Scientist: An arginine stands out from a helix at this site, beside a proline, a phenylalanine and some aspartates. The target is a DUF1330 domain-containing protein from Pseudomonadota, and the binder is a nanobody.

Target: MSTNSCQALVQLFLPVYGNDGKAFPRAMFDAVRDELTEEFGGATAFAHSPAVGAWEDDDGDVCRDDVILYEVMADTLDREWWQGYRKTLEARFEQEEILLRATAVERL

Starting nanobody: QVQLQESGGGLVQAGGSLRLSCAASGYSVSDYETGWYRQAPGKEREFVAAIVDEGETYYADSVKGRFTISRDNAKNTVYLQMNSLKPEDTAVYYCAASTDDSPFDDYWGQGTQVTVSS

Structure prediction before any mutation:
């Protein structure tokens, strides 16, 4: 009788650099990973450039538009929790809008 | 070359205190972020506390109010004062420095064992 058995893959994108061009402390990214791990049992974080294919030229310098991508598998999508969490992160990272998206997935 | 050496670990009873030290060389603790991380057996390494170049401090929720990170710039050393210790705080504690312009490039110490008995 389940009508909503699909899992959600939630992707959260945080900027590496603040508006002043300085990288946010590593501690802030580690805290987000640990917070997501506590809430969902696991989270994977990746360094990611939004223009990855266009840049291909990573010569060891960090691009200003680099992001950290967090991926979380959730059994159900708690929209209220995620909306609250996004607002917390927008304040913490001084961003007006943080990209957060979810994709329905089938566990195989 | 960056080198970090932790000390001050040991066995302590629950409710007790320990102070960890991280002696740094190859960078100035006043110029870069230095942090403490811990790893319990069978668990992933987790963030504990950090102090950034401007002196601002960050803590994991699990240690807020019990642990205090500080530094002595003259000795180029970062400290973690651990109070009200719990068995759950048992772990190897690592000092790490972020001295590059990327948050993913770190230098790590060898770790110091902290064991909290009930």
């Amino acid at each position: 009788m389940s009508t909503n058995s699909c899992q959600a893959l939630v992707q959260l994108f945080l900027p590496v650099y603040g508006n002043d061009g300085k990288a946010f402390p590593r501690a802030m990214f580690d805290a987000v990973r640990d917070e997501l791990t506590e809430e969902f049992g696991g989270a994977t974080a990746f360094a990611h450039s939004p223009a990855v294919g266009a840049w291909e030229d990573d010569d060891g310098d960090v691009c200003r538009d680099d992001v950290i991508l967090y991926e979380v598998m959730a059994d159900t999508l708690d929209r209220e929790w995620w909306q609250g969490y996004r607002k917390t992160l927008e304040a913490r990272f001084e961003q007006e809008e943080i990209l957060l998206r979810a994709t329905a997935v089938e566990r195989l | 070359q960056v080198q970090l050496q932790e000390s001050g670990g040991g066995l302590v009873q629950a409710g007790g205190s320990l102070r960890l030290s991280c002696a740094a060389s190859g960078y100035s603790v006043s110029d870069y972020e230095t942090g403490w991380y811990r790893q319990a057996p069978g668990k992933e390494r987790e963030f504990v506390a950090a102090i950034v170049d401007e002196g601002e401090t960050y803590y994991a929720d699990s240690v807020k109010g019990r642990f205090t990170i500080s530094r002595d710039n003259a000795k180029n050393t970062v400290y973690l004062q651990m109070n009200s210790l719990k068995p759950e705080d048992t772990a190897v504690y690592y000092c790490a420095a972020s001295t590059d312009d990327s948050p993913f490039d770190d230098y790590w110490g060898q770790g110091t064992q902290v064991t909290v008995s009930s």

How do they meet?

Colleague: Every structure and outcome here is predicted from modeled complexes, not measured. Numbering each chain sequentially, the arginine is target Arg26. The binder's Asp106, in CDR3, forms a salt bridge with it, while Glu33, in CDR1, hydrogen-bonds to the backbone of target Arg26 and Ala27. CDR2 covers target Pro25, and the framework's Tyr37 and Phe47 rest against target Asp30.

Scientist: Does Ser102Asp/Pro103Trp/Phe104Ile, in CDR3, cost us any binding?

Colleague: No, predicted binding holds. Position 103 trades a backbone hydrogen bond to target Arg26 for packing against target Arg26, Phe29 and Ile68, perhaps an even exchange. Position 102 stays free and 104 still only grazes the arginine. The starting design remains the baseline.

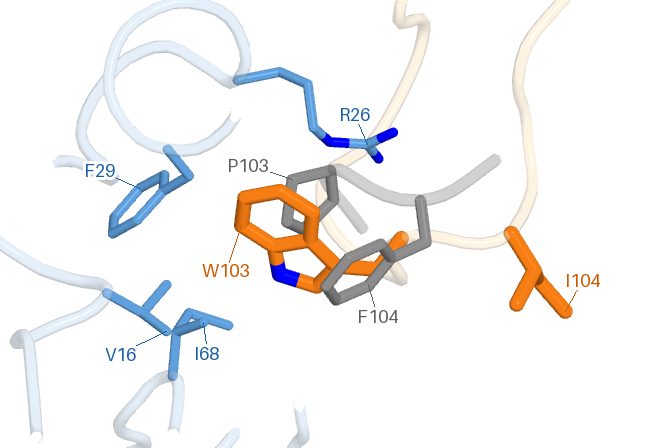
Pro103Trp/Phe104Ile near target Arg26, Phe29 and Ile68, with old side chains gray, new ones orange and target residues blue. Only one of the repeated predictions is pictured each time, with dashes for its possible hydrogen bonds; the text counts only contacts that most of the models share.

Scientist: Is binding lost with Tyr58Leu/Pro103Val/Asp106Tyr?

Colleague: No, it's predicted to be preserved, so the baseline stays. Leu58, in CDR2, shifts from target Pro25 and Met28 to Ala27. Tyr106 still packs on target Arg26 but gives up the salt bridge. In possible compensation, Val103 lies against target Val16, Arg26 and Phe29, and binder Phe104 takes over the backbone hydrogen bond.

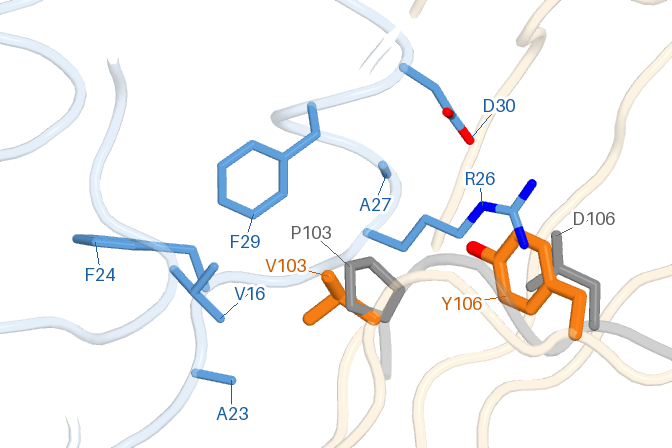
Pro103Val/Asp106Tyr near target Val16, Arg26 and Phe29.

Scientist: Would Asp101Glu/Ser102Asn/Asp106Ser be a gain or a loss?

Colleague: A predicted gain, and this mutant becomes the baseline. Position 101, previously free, makes a backbone hydrogen bond to target Tyr17, and Ser106 replaces the salt bridge to target Arg26 with a hydrogen bond. Asn102 has no steady partner. Binder Pro103 now packs on target Ala23, and Phe104 on target Phe29, so the loop may sit better as a whole.

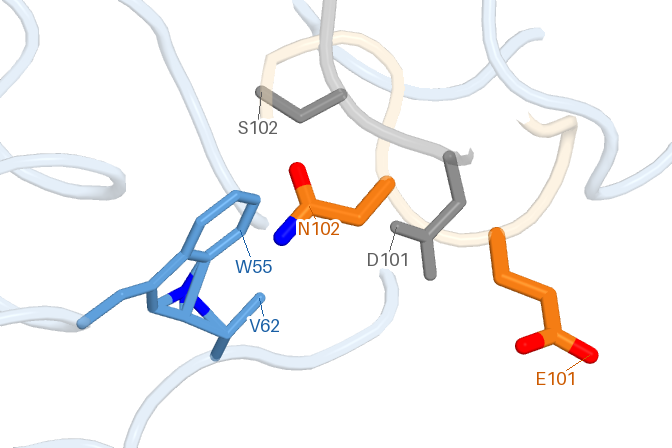
Asp101Glu/Ser102Asn with target Trp55 and Val62.

Scientist: Should I prioritize Ser98Glu/Pro103Gln?

Colleague: No particular reason; predicted binding is unchanged, and we keep the baseline. Glu98 forms a salt bridge with target Arg26, which the serine hardly reached. But Gln103 abandons the proline's packing on target Val16, Ala23 and Arg26, and hydrogen bonds from binder Tyr37 to the arginine and Glu101 to target Tyr17 disappear. The effects may cancel.

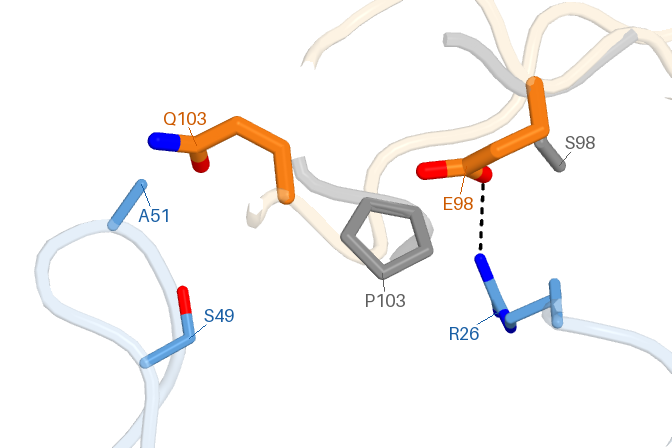
Ser98Glu/Pro103Gln with target Arg26, Ser49 and Ala51.

Scientist: What would you expect Asp53Thr/Asp100Leu/Ser106Asp to do to binding?

Colleague: Probably nothing, so the baseline stands. Asp106 restores the salt bridge to target Arg26. Meanwhile target Lys22 loses its salt bridges to binder residues 53 and 54 and its packing with 100, where leucine just brushes target Ala23. Those lysine contacts appear dispensable, or are offset.

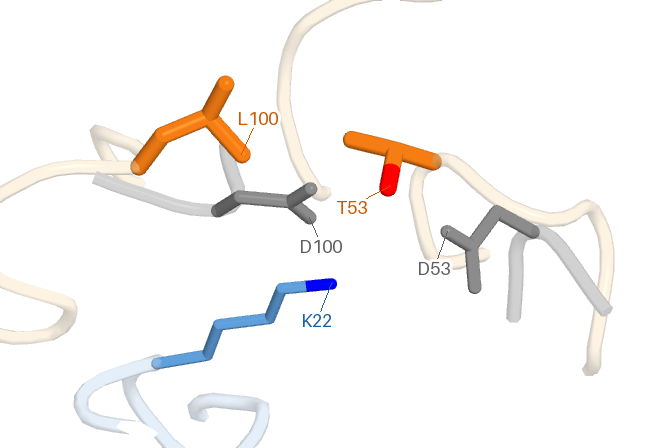
Asp53Thr/Asp100Leu near target Lys22.

Scientist: Is Glu33Ile/Asp100Gln/Phe104Lys expected to increase affinity?

Colleague: No, a large decrease is expected, with no reliable pose, and we drop it. Isoleucine cannot make Glu33's hydrogen bonds to the target backbone, and lysine puts a charge where Phe104 lay against nonpolar target Val16, Phe29 and Ile68. Either could be responsible, as could disturbing Asp100's contact with target Lys22.

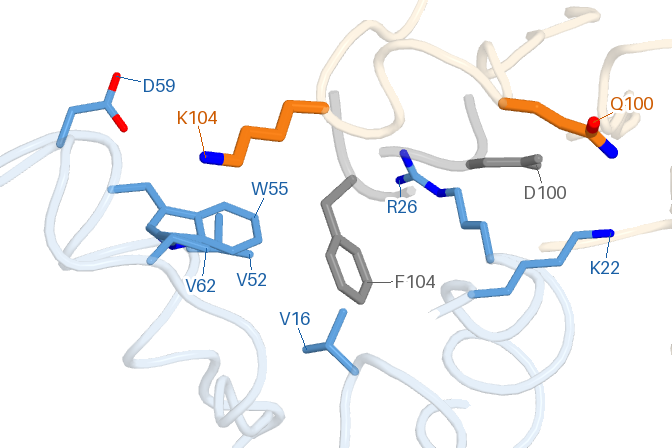
Asp100Gln/Phe104Lys overlaid on the earlier pose, with target Val16, Lys22 and Arg26.

Scientist: Does Thr99Ser/Asp100Leu cost us anything?

Colleague: No, it gains predicted binding and becomes the baseline. The contacts don't explain why. Position 99 has no steady partner before or after, and position 100 leaves target Lys22 to skim Ala23. Binder Asp53 even loses its salt bridge to that lysine, and Tyr37 its hydrogen bond to target Arg26.

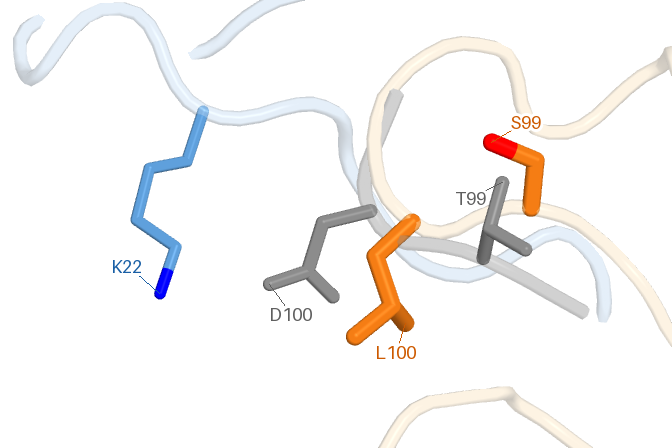
Thr99Ser/Asp100Leu near target Lys22.

Scientist: Is binding lost with Glu33Val/Phe104Leu?

Colleague: Yes, predicted binding falls sharply and no dependable pose emerges, so we keep the baseline. Leucine stays hydrophobic but lacks the broad ring that covered target Phe29 and Ile68. Valine removes the carboxylate that held the backbone of target Arg26 and Ala27. Backbone NH groups at the start of a helix lack partners within it, which may be why glutamate suits this spot.

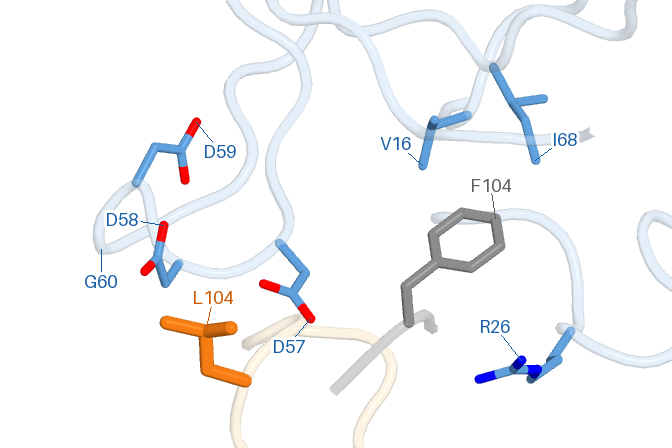
Phe104Leu overlaid on the earlier pose, with target Val16, Arg26 and Ile68.

Scientist: Would Ser98Gly/Leu100Tyr be a gain or a loss?

Colleague: A large predicted loss, so it goes no further. Ser98 packed on target Arg26, which glycine scarcely reaches, and Tyr100 finds no steady partner. Binder Pro103 lifts off target Ala23 and Arg26, and Glu101 releases target Tyr17. Glycine's flexibility or tyrosine's bulk may unseat the loop. Regaining the salt bridge from binder Asp53 to target Lys22 doesn't rescue it.

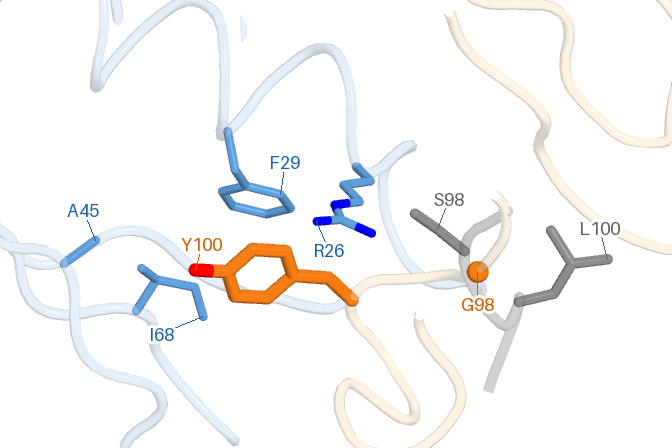
Ser98Gly/Leu100Tyr with target Arg26, Phe29 and Ile68.

Scientist: Should I prioritize Val52Met/Gly55Ser, in CDR2?

Colleague: Yes, predicted binding rises, and this is the new baseline. Met52 packs on target Pro25 as valine did, and position 55 still has no steady contact. The longer, flexible methionine might fit the proline ring better, or serine might steady the loop, but the contacts don't settle it. The gain comes despite binder Glu46 nearing the like-charged target Asp34.

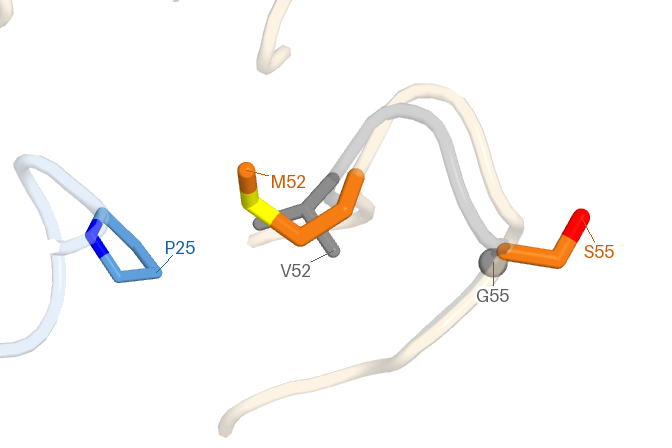
Val52Met/Gly55Ser near target Pro25.

Scientist: What would you expect from Met52Ile/Tyr58Gln?

Colleague: Probably much weaker binding, with no credible pose, so the baseline stays. Both original residues cover target Pro25, and Tyr58 also lies on target Ala27. Valine at 52 and leucine at 58 were tolerated earlier, so I suspect the polar glutamine, though isoleucine could contribute.

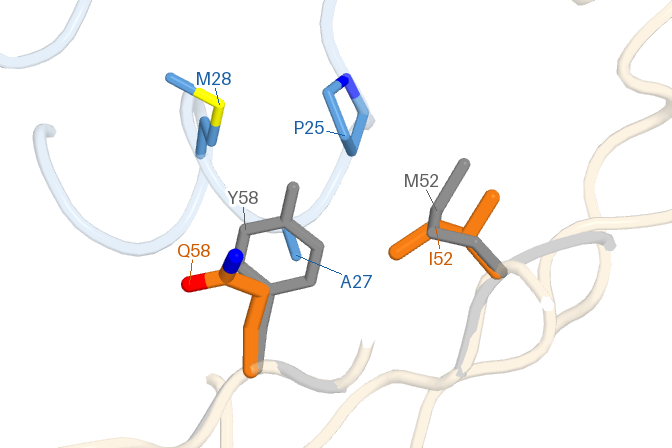
Met52Ile/Tyr58Gln overlaid on the earlier pose, with target Pro25, Ala27 and Met28.

Scientist: Is Glu33Leu/Pro103Glu/Ser106Glu expected to increase affinity?

Colleague: No, a steep decrease is expected, without a convincing pose, and we discard it. Leucine can't keep Glu33's hydrogen bonds. Glu103 brings charge to where proline packed on target Val16, Ala23 and Arg26, and Glu106 replaces a small hydrogen-bonding partner of that arginine. Offering it more acids evidently isn't enough.

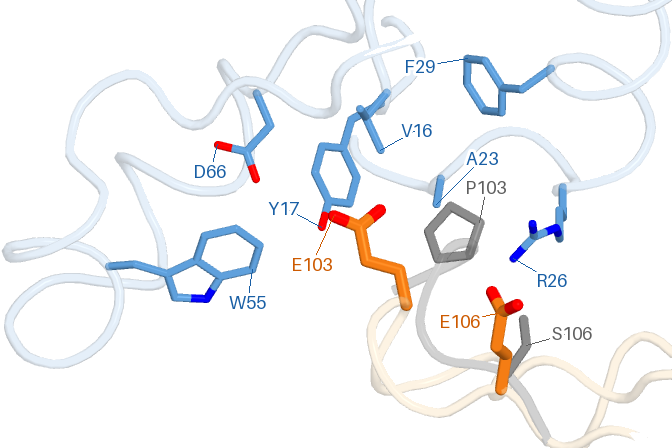
Pro103Glu/Ser106Glu overlaid on the earlier pose, with target Val16, Ala23 and Arg26.

Scientist: Does Leu100Ile/Glu101Gly/Asn102Tyr cost us binding?

Colleague: Yes, predicted binding drops, so the baseline stands. Gly101 loses the backbone hydrogen bond to target Tyr17, while Ile100 and Tyr102 make only glancing contacts, like their predecessors. Binder Pro103 leaves target Ala23 and picks up Phe29. Since the lost bond used the backbone, a change in loop shape is a plausible cause.

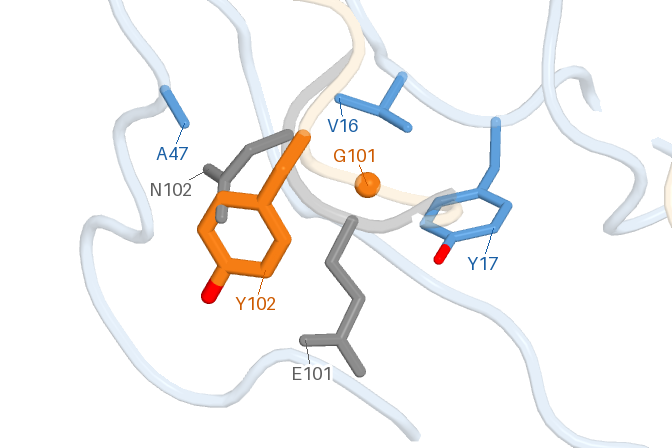
Glu101Gly/Asn102Tyr with target Val16, Tyr17 and Ala47.

Scientist: Is binding lost with Glu33Phe/Leu100Met/Phe104Ser?

Colleague: Yes, it's predicted to decline severely, with no trustworthy pose, and we set it aside. Phe33 cannot accept the target's backbone hydrogen bonds, and serine is small and polar where Phe104 covered target Phe29 and Ile68. Leu100 only skimmed target Ala23, making that swap a weaker suspect.

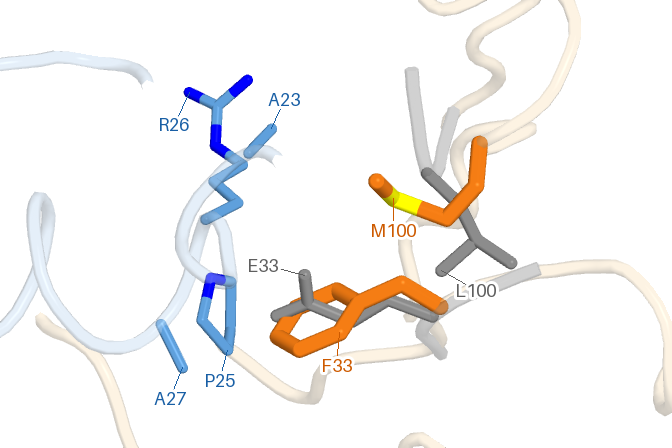
Glu33Phe/Leu100Met overlaid on the earlier pose, with target Ala23, Pro25, Arg26 and Ala27.

Scientist: Would Ser98Ala/Pro103Glu/Ser106Asn be a gain or a loss?

Colleague: A large predicted loss, with no reliable pose, so the baseline is unchanged. All three original residues touch target Arg26. Position 103 has tolerated tryptophan, valine and glutamine, so a charge beside target Val16 and Ala23 may be the trouble, though the other swaps could also disturb the fit around the arginine.

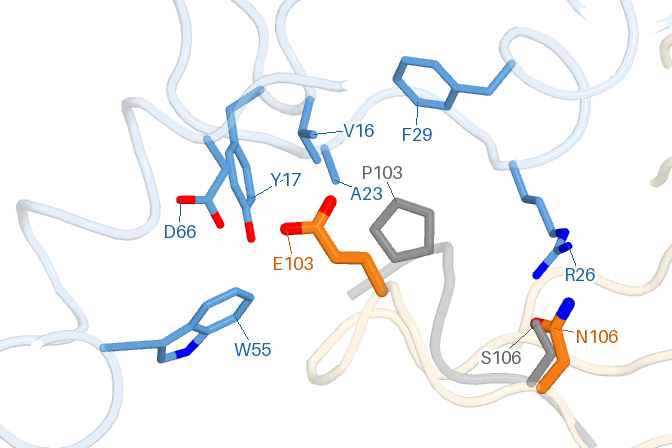
Pro103Glu/Ser106Asn overlaid on the earlier pose, with target Val16, Ala23 and Arg26.

Scientist: Should I prioritize Met52Val/Glu101Asp/Ser106Asp?

Colleague: No particular reason; predicted binding is level, and we keep the baseline. Val52 still packs on target Pro25, Asp101 keeps the backbone bond to target Tyr17, and Asp106 turns the hydrogen bond with target Arg26 into a salt bridge. All three are returns to starting residues, which cautions against crediting the earlier gains to these side chains alone.

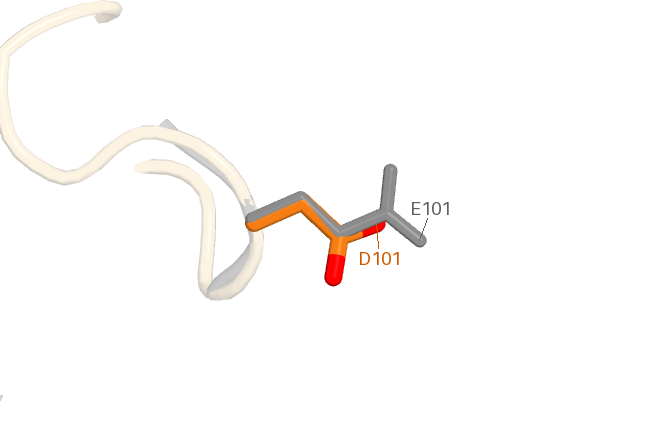
Glu101Asp, with no target residue close enough to draw.

Scientist: What would you expect Glu101Thr/Pro103Gln/Phe104Met to do?

Colleague: Probably weaken binding greatly; there is no dependable pose, so we drop it. These swaps alter the stretch that bonds to target Tyr17 and covers target Val16, Ala23, Phe29 and Ile68. Gln103 was tolerated with Phe104 present, so replacing both rings may remove too much packing, though Thr101 may share the blame.

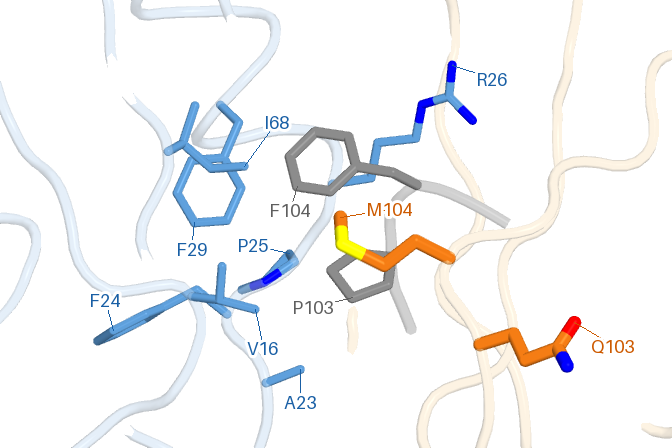
Pro103Gln/Phe104Met with target Val16, Ala23, Phe29 and Ile68.

Scientist: Is Ala50Met/Leu100Phe/Phe104Tyr expected to increase affinity?

Colleague: No, a large decrease is expected, with no credible pose, and the baseline stays. Ala50, in CDR2, and Leu100 only brushed target Ala27 and Ala23, respectively, but larger residues may not fit. Tyr104 adds a hydroxyl that could be costly to bury against target Phe29 and Ile68. These causes can't be separated.

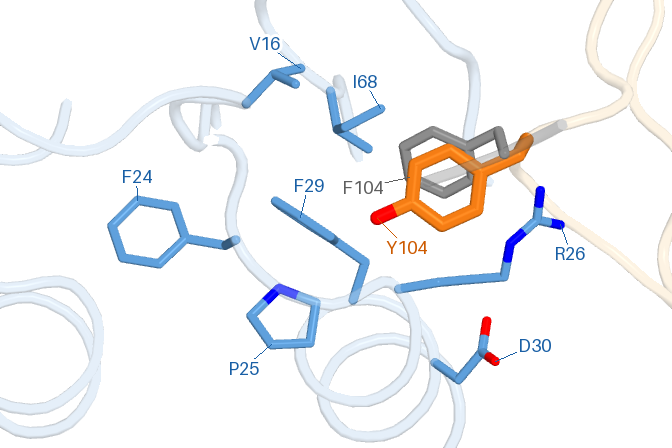
Phe104Tyr with target Val16, Phe29 and Ile68.

Scientist: Which design comes out best, and what does this target want?

Colleague: The best carries Val52Met/Gly55Ser/Thr99Ser/Asp100Leu/Asp101Glu/Ser102Asn/Asp106Ser. It is predicted to bind far better than the start, with moderate confidence in the interface.

Final nanobody: QVQLQESGGGLVQAGGSLRLSCAASGYSVSDYETGWYRQAPGKEREFVAAIMDESETYYADSVKGRFTISRDNAKNTVYLQMNSLKPEDTAVYYCAASSLENPFDSYWGQGTQVTVSS

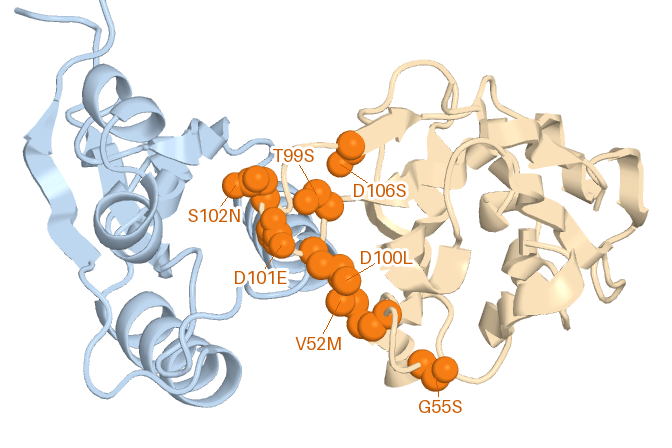
The final complex, with the target pale blue, the binder pale orange and side chains that differ from the start as orange spheres.

Colleague: The predictions favor keeping binder Glu33 against the backbone of target Arg26 and Ala27, with hydrophobic residues at 52 and 58 over target Pro25 and Ala27. In CDR3 they favor Pro103 on target Val16 and Ala23, Phe104 on target Phe29 and Ile68, and glutamate or aspartate at 101, whose backbone reaches target Tyr17. Target Arg26 is well served by serines at binder 98 and 106, and salt bridges to it or to target Lys22 appear optional. Binder Tyr37 and Phe47 stay against target Asp30 but are never varied.

Because swaps come in groups, the warnings are inferences. The predictions argue against nonpolar residues at binder 33, glutamine at 58, glycine at 98 or 101, aromatic bulk at 100, glutamate at 103, and replacing Phe104 once it packs on the target's hydrophobic patch.